Side-chain swaps in an antibody Fv designed against the SH2 domain of mouse SH3 domain-binding protein 2

A conserved arginine, the residue with which SH2 domains hold the phosphate of phosphotyrosine, marks the site considered here on mouse SH3 domain-binding protein 2. The binder is an antibody Fv. None of its variants has been made or assayed, and all structures and binding outcomes are predictions.

Target sequence: VFVNTTESCEVERLFKATDPRGEPQDGLYCIRNSSTKSGKVLVVWDESSNKVRNYRIFEKDSKFYLEGEVLFASVGSMVEHYHTHVLPSHQSLLLRHPY

Starting Fv: VH: QITLKESGPTLVKPTQTLTLTCTFSGFSLSDSYVDVSWIRQPPGKALEWLASIYNHASNYNNPSLKSRLTVTKDTSKNQVVLTMTNMDPVDTATYYCARNLGLLDDEKAFDVWGQGTLVTVSS VL: DIQMTQSPSSLSTSVGDRVTITCRASQGIGNDLAWYQQKPGKAPKLLIYAAAMHISGVASRFSGSGSGTDFTFTISSLQPEDVATYFCQQSYSSDATFGQGTKLEIK

A model of the two together, with the target as the first chain:
């Protein structure tokens, strides 16, 4: 699921290439390195907005999170959680399909 | 409690360069998760986003003003600095610094604002 | 760039009334819309993000709805302290743009 690029536009291109019409499946996701930080970014295709969403993966005190109320011991457990729970700041977006 | 405060001149002459400083209290700019933006509001008009600076000093400027704007971060002073060249009377506005809402890598909603500083450009 | 058009430009109503302000985007923006309150001489205050999500501490009488191009901000029962100008803002593109504002007054 990790994509070796720091560029949001490159991931968007890769996601669009998964479909002949350039319409990736909702919830297609990957993890990339941040272009501006030492951390990771969770990238998710948001079909309703026809664009990628770039969630920062925060790390503090050996915990990982997208929002400070829900903490995880690992990025893996965070990803597992958001397969069944709506991502922050969204009404219906889930992690559905690893790239 | 996080607060932001703008400082700098309140009166500049046409063609001069404006330098404004945003000073943070209640957290450190060396934190890799803080992004800051500059927004202005001409009297009686809509807000206009000017520029954002991300935590590694990468920035993105409003394309209509791109060549006039420079934003830098000084983590040792806990400050972000806006420089805007070739000021004109149409640039008269209240200038705000604001913290970007921090959930998304490129989020453009602004959850903490400074009080603003009115900059008047006149001869 | 994405243009944001608010309606109405001004509104005068009574304490206790329901207030509705609309915002239209020039293209689809999903739910990437924020609402701000600005009182005279003060900085804007973010109330709602992602079309409908409250910022912590924002009163429950404020709400937002909509997606795509058409968005609505509602005050369920107007209070005297709600006199302000309200702005929408799209957060969809890198070039954040704001609506022109709706000035809300009490009769």
């Amino acid at each position: 699921v990790f994509v070796n690029t720091t560029e949001s536009c490159e991931v968007e291109r890769l996601f669009k290439a998964t479909d002949p019409r350039g319409e990736p499946q909702d919830g297609l996701y990957c993890i990339r390195n941040s272009s501006t930080k030492s951390g990771k970014v969770l990238v998710v295709w948001d079909e309703s907005s026809n664009k990628v969403r770039n969630y920062r993966i925060f790390e503090k005190d050996s915990k990982f999170y997208l929002e400070g109320e829900v903490l995880f011991a690992s990025v893996g457990s965070m990803v597992e959680h958001y397969h069944t729970h709506v991502l922050p700041s969204h009404q219906s977006l889930l992690l559905r399909h690893p790239y | 409690q996080i607060t932001l405060k703008e400082s700098g001149p309140t009166l500049v002459k046409p063609t001069q360069t404006l330098t404004l400083t945003c000073t943070f209290s209640g957290f450190s700019l060396s934190d890799s998760y803080v992004d800051v933006s500059w927004i202005r509001q001409p009297p009686g008009k809509a807000l206009e986003w000017l520029a954002s600076i991300y935590n590694h000093a990468s920035n993105y400027n409003n394309p209509s003003l791109k060549s006039r704007l420079t934003v830098t971060k000084d983590t040792s002073k806990n400050q972000v600095v806006l420089t805007m060249t070739n000021m004109d009377p149409v640039d008269t506005a209240t200038y705000y610094c604001a913290r970007n809402l921090g959930l998304l890598d490129d989020e453009k909603a602004f959850d903490v604002w400074g009080q603003g500083t009115l900059v008047t450009v006149s001869s | 760039d994405i243009q944001m058009t608010q309606s109405p430009s001004s509104l005068s109503t009574s304490v206790g009334d329901r207030v509705t302000i609309t915002c239209r985007a020039s293209q689809g923006i999903g739910n990437d819309l924020a609402w701000y309150q600005q009182k005279p001489g003060k900085a804007p205050k973010l109330l709602i993000y992602a079309a409908a999500m409250h910022i912590s501490g924002v009163a429950s009488r404020f709400s937002g709805s909509g997606s795509g191009t058409d968005f609505t901000f509602t005050i369920s029962s107007l209070q005297p302290e709600d006199v302000a100008t309200y702005f929408c803002q799209q957060s969809y593109s890198s070039d954040a743009t704001f609506g022109q504002g709706t000035k809300l007054e009490i009769k």

Binder residues carry the prefix H: for the heavy chain or L: for the light chain, and target residues carry none. Numbering runs sequentially along each chain and follows no antibody scheme.

The arginine, R32, lies on a strand beside the loop from S34 to S38. In the starting model, H:D105 of CDR-H3 forms salt bridges with R32, K37 and R56, while H:L103 and H:L104 rest against P88 and Y55, respectively. H:D35 also pairs with R56, and L:D32 with K51 and R53. Each candidate is built from the current lead, the best design up to that point, and is compared with it.

(1) The swap H:D105→E in CDR-H3 is predicted to stabilize the complex, and this candidate becomes the current lead. Glutamate keeps the salt bridge to R32 and the backbone hydrogen bonds with N54 and R56, but gives up the aspartate's salt bridges to K37 and R56. CDR-H2 also loses some contact with T36 and K37. These losses do not explain the gain. One possibility is that the extra methylene lets the carboxylate meet R32 with better geometry.

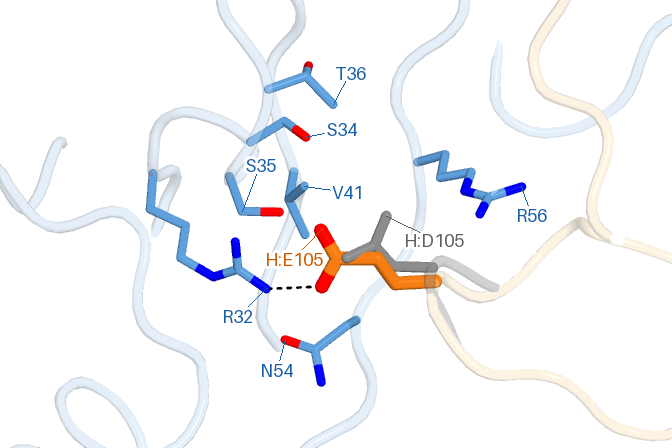
H:D105→E, with the old side chain in gray, the new one in orange, and target residues including R32, N54 and R56 in blue. These views use one predicted model apiece and draw its polar contacts as dashes; the description keeps to bonds found in a majority of the models.

(2) Made together in CDR-H3, H:N100→E and H:G102→M are computed to be neutral, and neither is kept. H:100 has no persistent contact with the target as either asparagine or glutamate. At H:102, the glycine's backbone hydrogen bond to R56 gives way to a methionine contact with F58. The pose shifts, bringing H:L103 against Y55 and P88 but breaking the salt bridges from H:D35 to R56 and from L:D32 to K51. The nonpolar gains and polar losses may roughly cancel.

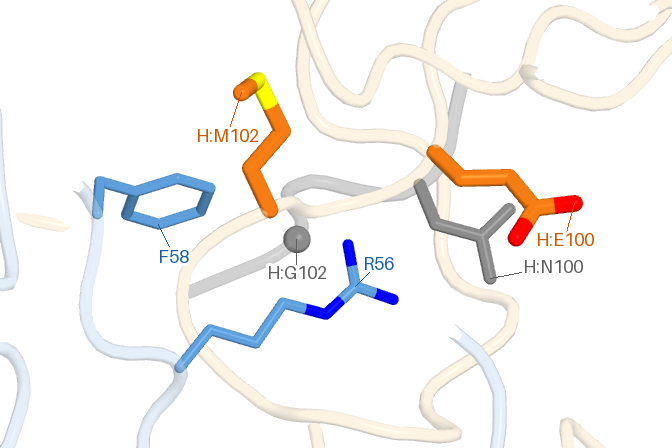
H:N100→E and H:G102→M, shown with target residues R56 and F58.

(3) With H:Y54→L in CDR-H2, the ranking is essentially unchanged, and the tyrosine stays. Neither side chain engages the target consistently, which fits the indifference to losing the ring. A new hydrogen bond from the backbone of L:A50 to Q91 brings no evident benefit.

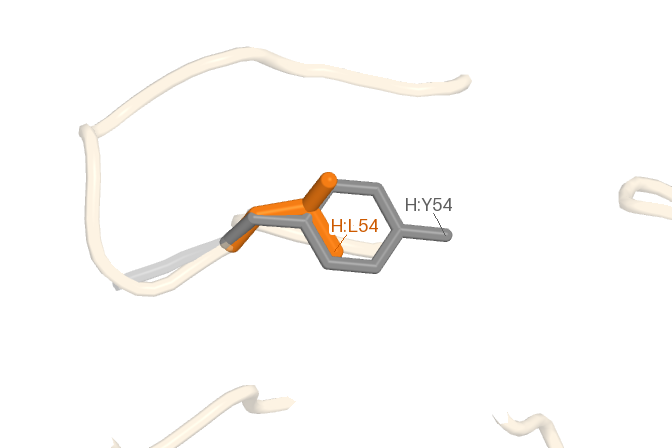
H:Y54→L, with no target residue near enough to be drawn.

(4) The predicted effect of H:G102→M alone is positive, and the swap joins the current lead. Methionine again exchanges the glycine's hydrogen bond to R56 for contact with F58, and the adjacent H:L103 settles against Y55, L66 and P88. A flexible, nonpolar side chain suits the face of an aromatic ring, and it may also help to seat the leucine. Comparison with candidate 2 suggests that H:N100→E offsets this benefit.

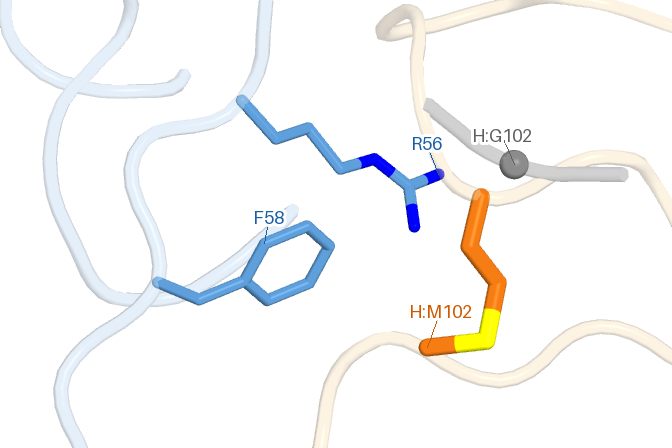
H:G102→M beside target residues R56 and F58.

(5) L:M53→I in CDR-L2 is computed to be unfavorable and is discarded. Methionine lies against both S89 and H90 in a target loop, whereas isoleucine reaches only S89. The shorter, β-branched side chain probably covers this surface less well.

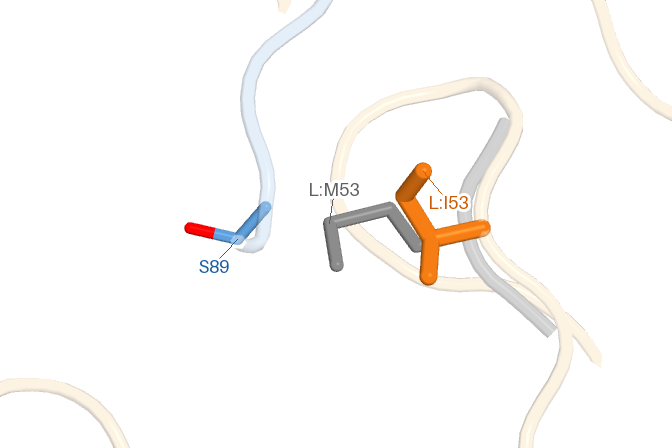
L:M53→I near target residue S89, with the old binder laid onto the new pose.

(6) H:L103→Y in CDR-H3 is predicted to destabilize the complex severely, so leucine is retained. In the current lead, the leucine nestles among Y55, L66, P88 and S89, and its backbone pairs with that of R56. The tyrosine variant yields no reliable bound structure, leaving its contacts unknown. A rigid ring tipped with a hydroxyl may be too bulky for this largely nonpolar patch.

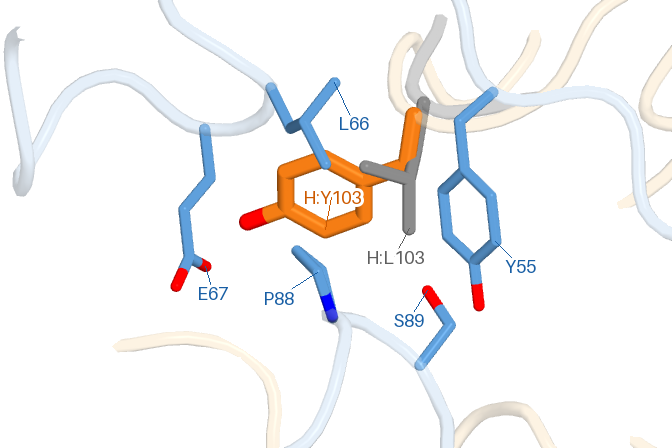
H:L103→Y among target residues Y55, L66, E67, P88 and S89.

(7) The candidate combining H:N55→E in CDR-H2 with L:N31→D in CDR-L1 ranks far higher, and both swaps are carried forward. The asparagines only graze the target, H:N55 at T36 and K37, and L:N31 at S49 and R53. H:E55 now lies along K37 and forms a salt bridge with it, while L:D31 pairs with K51 and R53. The backbone of H:Y33 loses its hydrogen bond to R56. Placing carboxylates beside basic side chains is the likely source of the gain, although the share belonging to each swap cannot be separated.

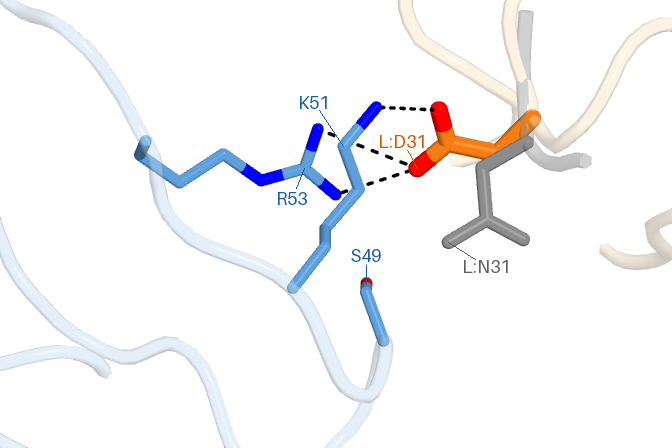
L:N31→D with target residues S49, K51 and R53.

(8) The CDR-H3 pair H:L103→Y and H:E105→Y has a strongly negative predicted effect and is dropped. It removes both the leucine that contacts Y55, L66 and P88 and the carboxylate that pairs with R32 and hydrogen-bonds to S34 and S35. The variant cannot be placed on the target with confidence. Because H:L103→Y is already very unfavorable alone, the result says little about tyrosine at H:105.

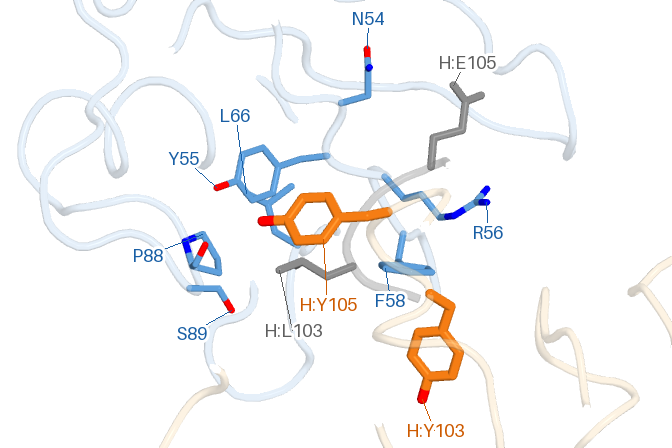
H:L103→Y and H:E105→Y laid onto the earlier design's pose, with target residues including N54, Y55, R56, L66 and P88.

(9) L:M53→I, now applied to the lead that carries H:E55 and L:D31, ranks lower, and methionine remains. Here methionine spans R53 and S89, while isoleucine touches only R53. The hydrogen bonds from L:Y49 and L:H54 to S89 also disappear, and new contacts from H:Y33 and H:E55 to R56 apparently do not compensate. In both backgrounds, isoleucine loses contact with part of the loop bearing S89 and H90.

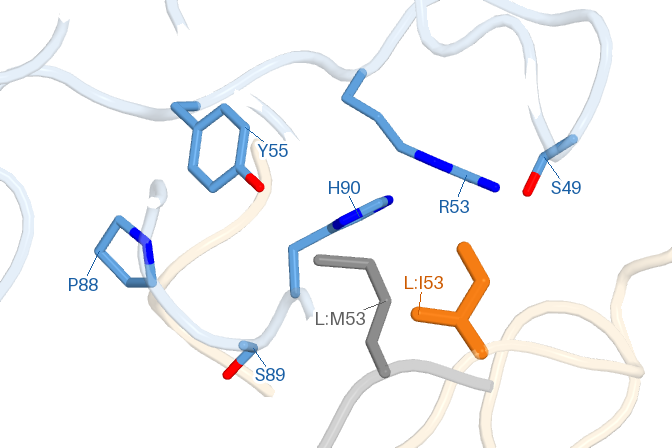
L:M53→I with target residues including R53, S89 and H90.

(10) H:Y33→P in CDR-H1 is computed to be favorable and enters the current lead. Tyrosine leans on K37 and F58 and hydrogen-bonds to the backbone of S38, whereas proline makes no lasting target contact. Elsewhere, H:E55 gains a salt bridge to R56, and H:D106 meets T36 and hydrogen-bonds to it. Hydrogen bonds from H:M102 to R56 and from H:E105 to S35 are lost. The benefit therefore appears indirect: removing the ring, or stiffening the loop, may let the acidic residues approach their partners.

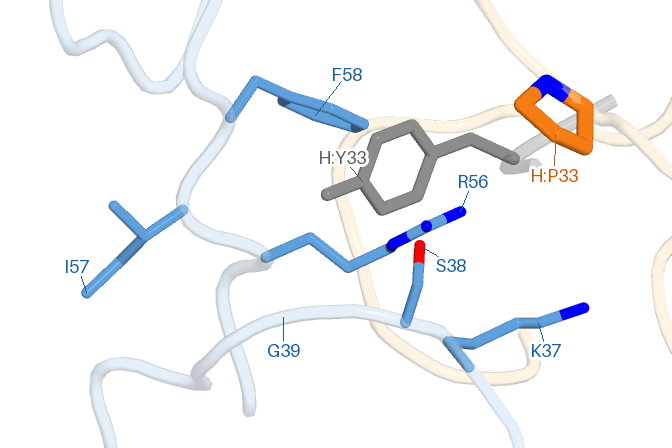
H:Y33→P with target residues including K37, S38, R56 and F58.

(11) Returning to aspartate with H:E105→D is predicted to destabilize the complex greatly, and glutamate is kept. Both residues pair with R32, hydrogen-bond to S34, touch V41 and bond backbone to backbone with N54, so their own contacts do not explain the difference. Elsewhere, H:D106 no longer rests against T36, and L:H54 loses its backbone pairing with S89. The shorter side chain may reach R32 only by pulling the rest of the Fv out of position, a reading consistent with candidate 1.

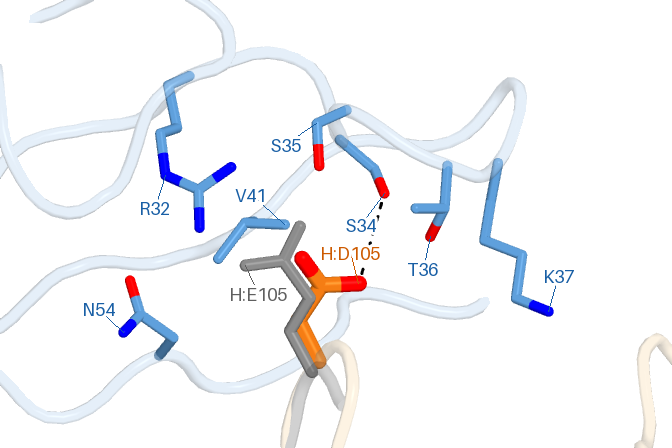
H:E105→D with target residues including R32, S34, V41 and N54.

(12) For H:E105→R, the predicted effect is strongly negative, and the current lead stands. No dependable binding mode emerges. The swap replaces the carboxylate paired with R32 by a longer, positively charged group, so repulsion and crowding are both plausible causes.

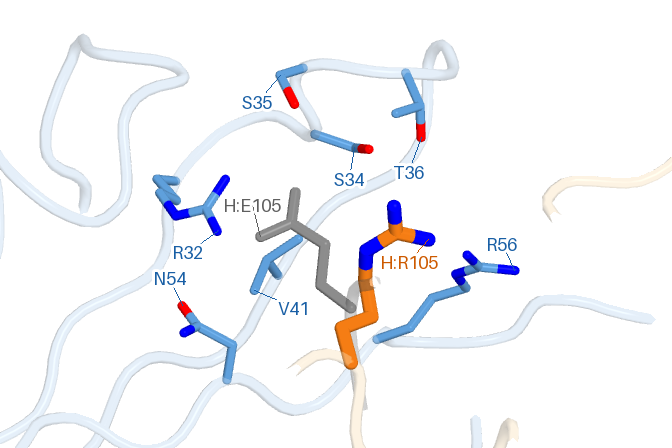
H:E105→R with target residues including R32, S34, N54 and R56.

(13) L:I55→L in CDR-L2 ranks level with the current lead and is not adopted. Either isomer only brushes S89, so the position of the branch seems to matter little at this edge of the interface.

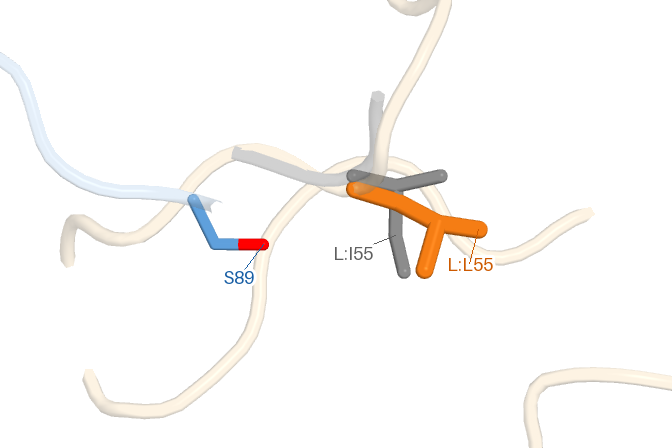
L:I55→L near target residue S89.

(14) Combining H:L103→I with H:E105→H is computed to be highly unfavorable, and both swaps are set aside. The modelled placement is too uncertain to assign contacts. Histidine cannot supply the negative charge that glutamate offers R32, and β-branched isoleucine may fit Y55, L66 and P88 less well than leucine. Either swap, or both, could be responsible.

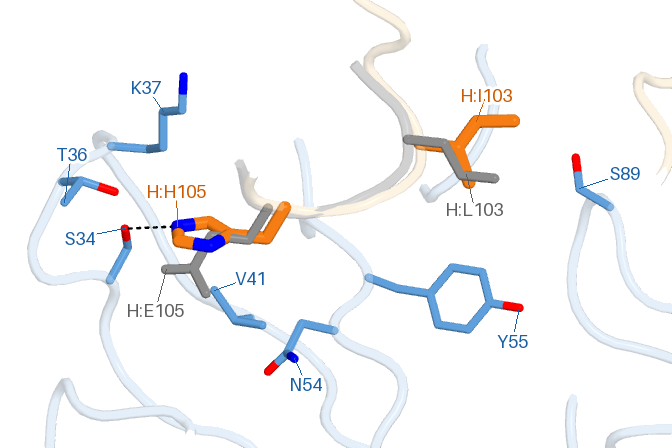
H:L103→I and H:E105→H with target residues including S34, V41, N54 and Y55.

(15) The H:E105→I candidate ranks far lower and is rejected. Isoleucine keeps the backbone pairing with N54 and lies against V41, N54 and R56, but it forms neither the salt bridge to R32 nor the hydrogen bond to S34. H:D35 and H:E55 also lose their salt bridges to K37, and H:D106 its hydrogen bond to T36. Nonpolar bulk thus seems a poor substitute for the carboxylate, which may also help to organize the surrounding polar contacts.

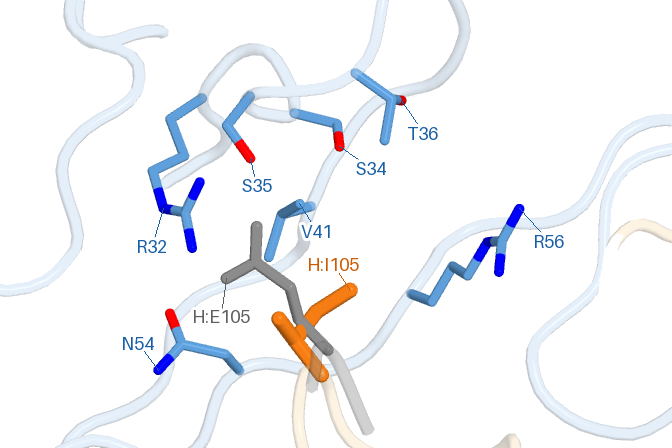
H:E105→I with target residues including R32, V41, N54 and R56.

(16) The predicted effect of L:I55→T is negligible, and isoleucine stays. The smaller, polar threonine gives up a marginal contact with S89 at no apparent cost, again suggesting that this side chain contributes little.

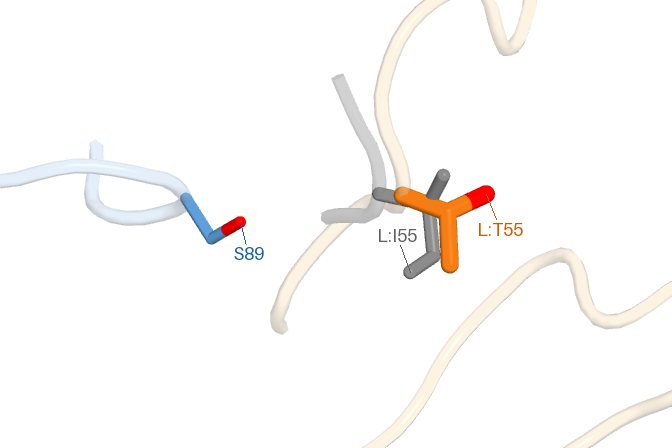
L:I55→T with target residue S89.

(17) Together, H:L103→V and H:E105→W are predicted to destabilize the complex severely, and neither is taken forward. The variant has no trustworthy bound model. Valine may be too short to cover Y55, L66 and P88 as leucine does, while tryptophan puts a large, uncharged ring where glutamate meets R32 and S34. Their separate effects are unresolved.

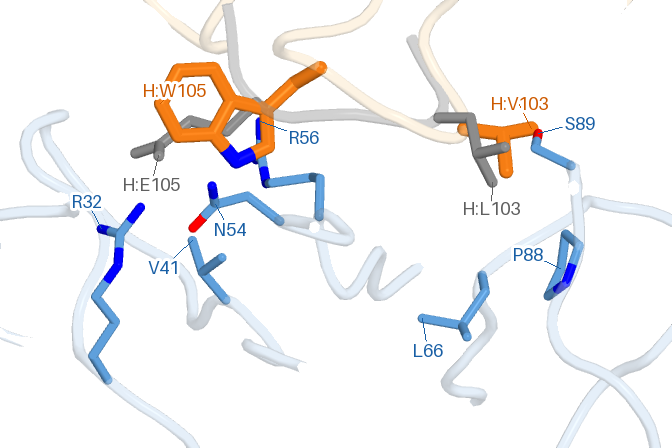
H:L103→V and H:E105→W with target residues including R32, V41, L66 and P88.

(18) H:H56→D in CDR-H2 is computed to be neutral, leaving the current lead unchanged. By this stage, histidine only skims T36 and K37, and aspartate finds no stable partner. An added negative charge near this basic site apparently offers little unless it forms an ion pair.

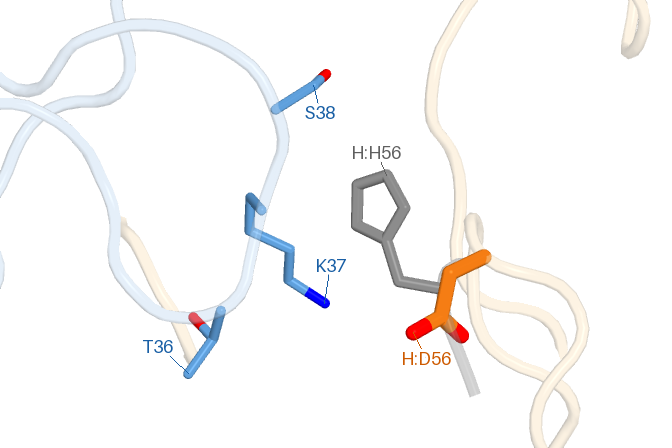
H:H56→D with target residues T36, K37 and S38.

The best design overall is candidate 10, which carries H:Y33→P, H:N55→E, H:G102→M, H:D105→E and L:N31→D. It ranks far higher than the starting Fv, and its interface is predicted with confidence.

Final Fv: VH: QITLKESGPTLVKPTQTLTLTCTFSGFSLSDSPVDVSWIRQPPGKALEWLASIYEHASNYNNPSLKSRLTVTKDTSKNQVVLTMTNMDPVDTATYYCARNLMLLEDEKAFDVWGQGTLVTVSS VL: DIQMTQSPSSLSTSVGDRVTITCRASQGIGDDLAWYQQKPGKAPKLLIYAAAMHISGVASRFSGSGSGTDFTFTISSLQPEDVATYFCQQSYSSDATFGQGTKLEIK

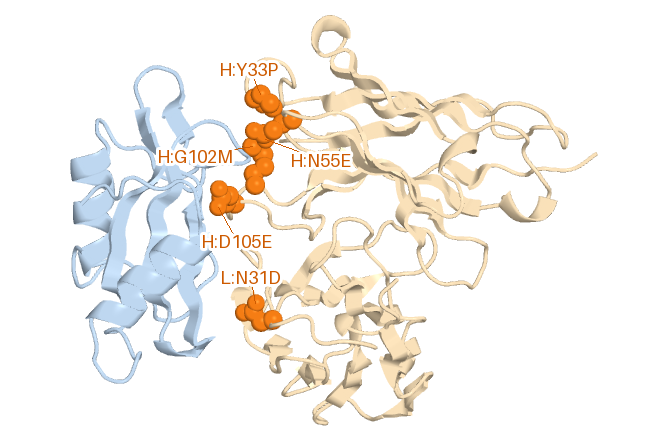
The whole final complex, with the target in pale blue, the binder in pale orange, and side chains that differ from the start as orange spheres.

Against this target, the predictions favor a CDR-H3 that pairs its backbone with the strand at N54 and R56 and presents a glutamate at H:105 to R32 and S34. Both charge and length appear to matter there. The preceding residues supply the nonpolar part of the interface, with methionine at H:102 on F58, leucine at H:103 among Y55, L66 and P88, and leucine at H:104 on Y55.

Around this core, the predictions favor acidic side chains within reach of basic partners: H:E55 for K37 and R56, and L:D31 for K51 and R53, assessed only as a pair, alongside the original H:D35 at K37. Methionine at L:53 spans R53 and S89, while L:Y49 and the backbone of L:H54 hydrogen-bond to S89. Proline is preferred to tyrosine at H:33, probably through its effect on other residues. The swaps tried at the peripheral positions H:54, H:56 and L:55 make little difference. The changes to avoid, on these predictions, are a shorter, nonpolar or positively charged residue at H:105, tyrosine at H:103, isoleucine at L:53 and probably glutamate at H:100.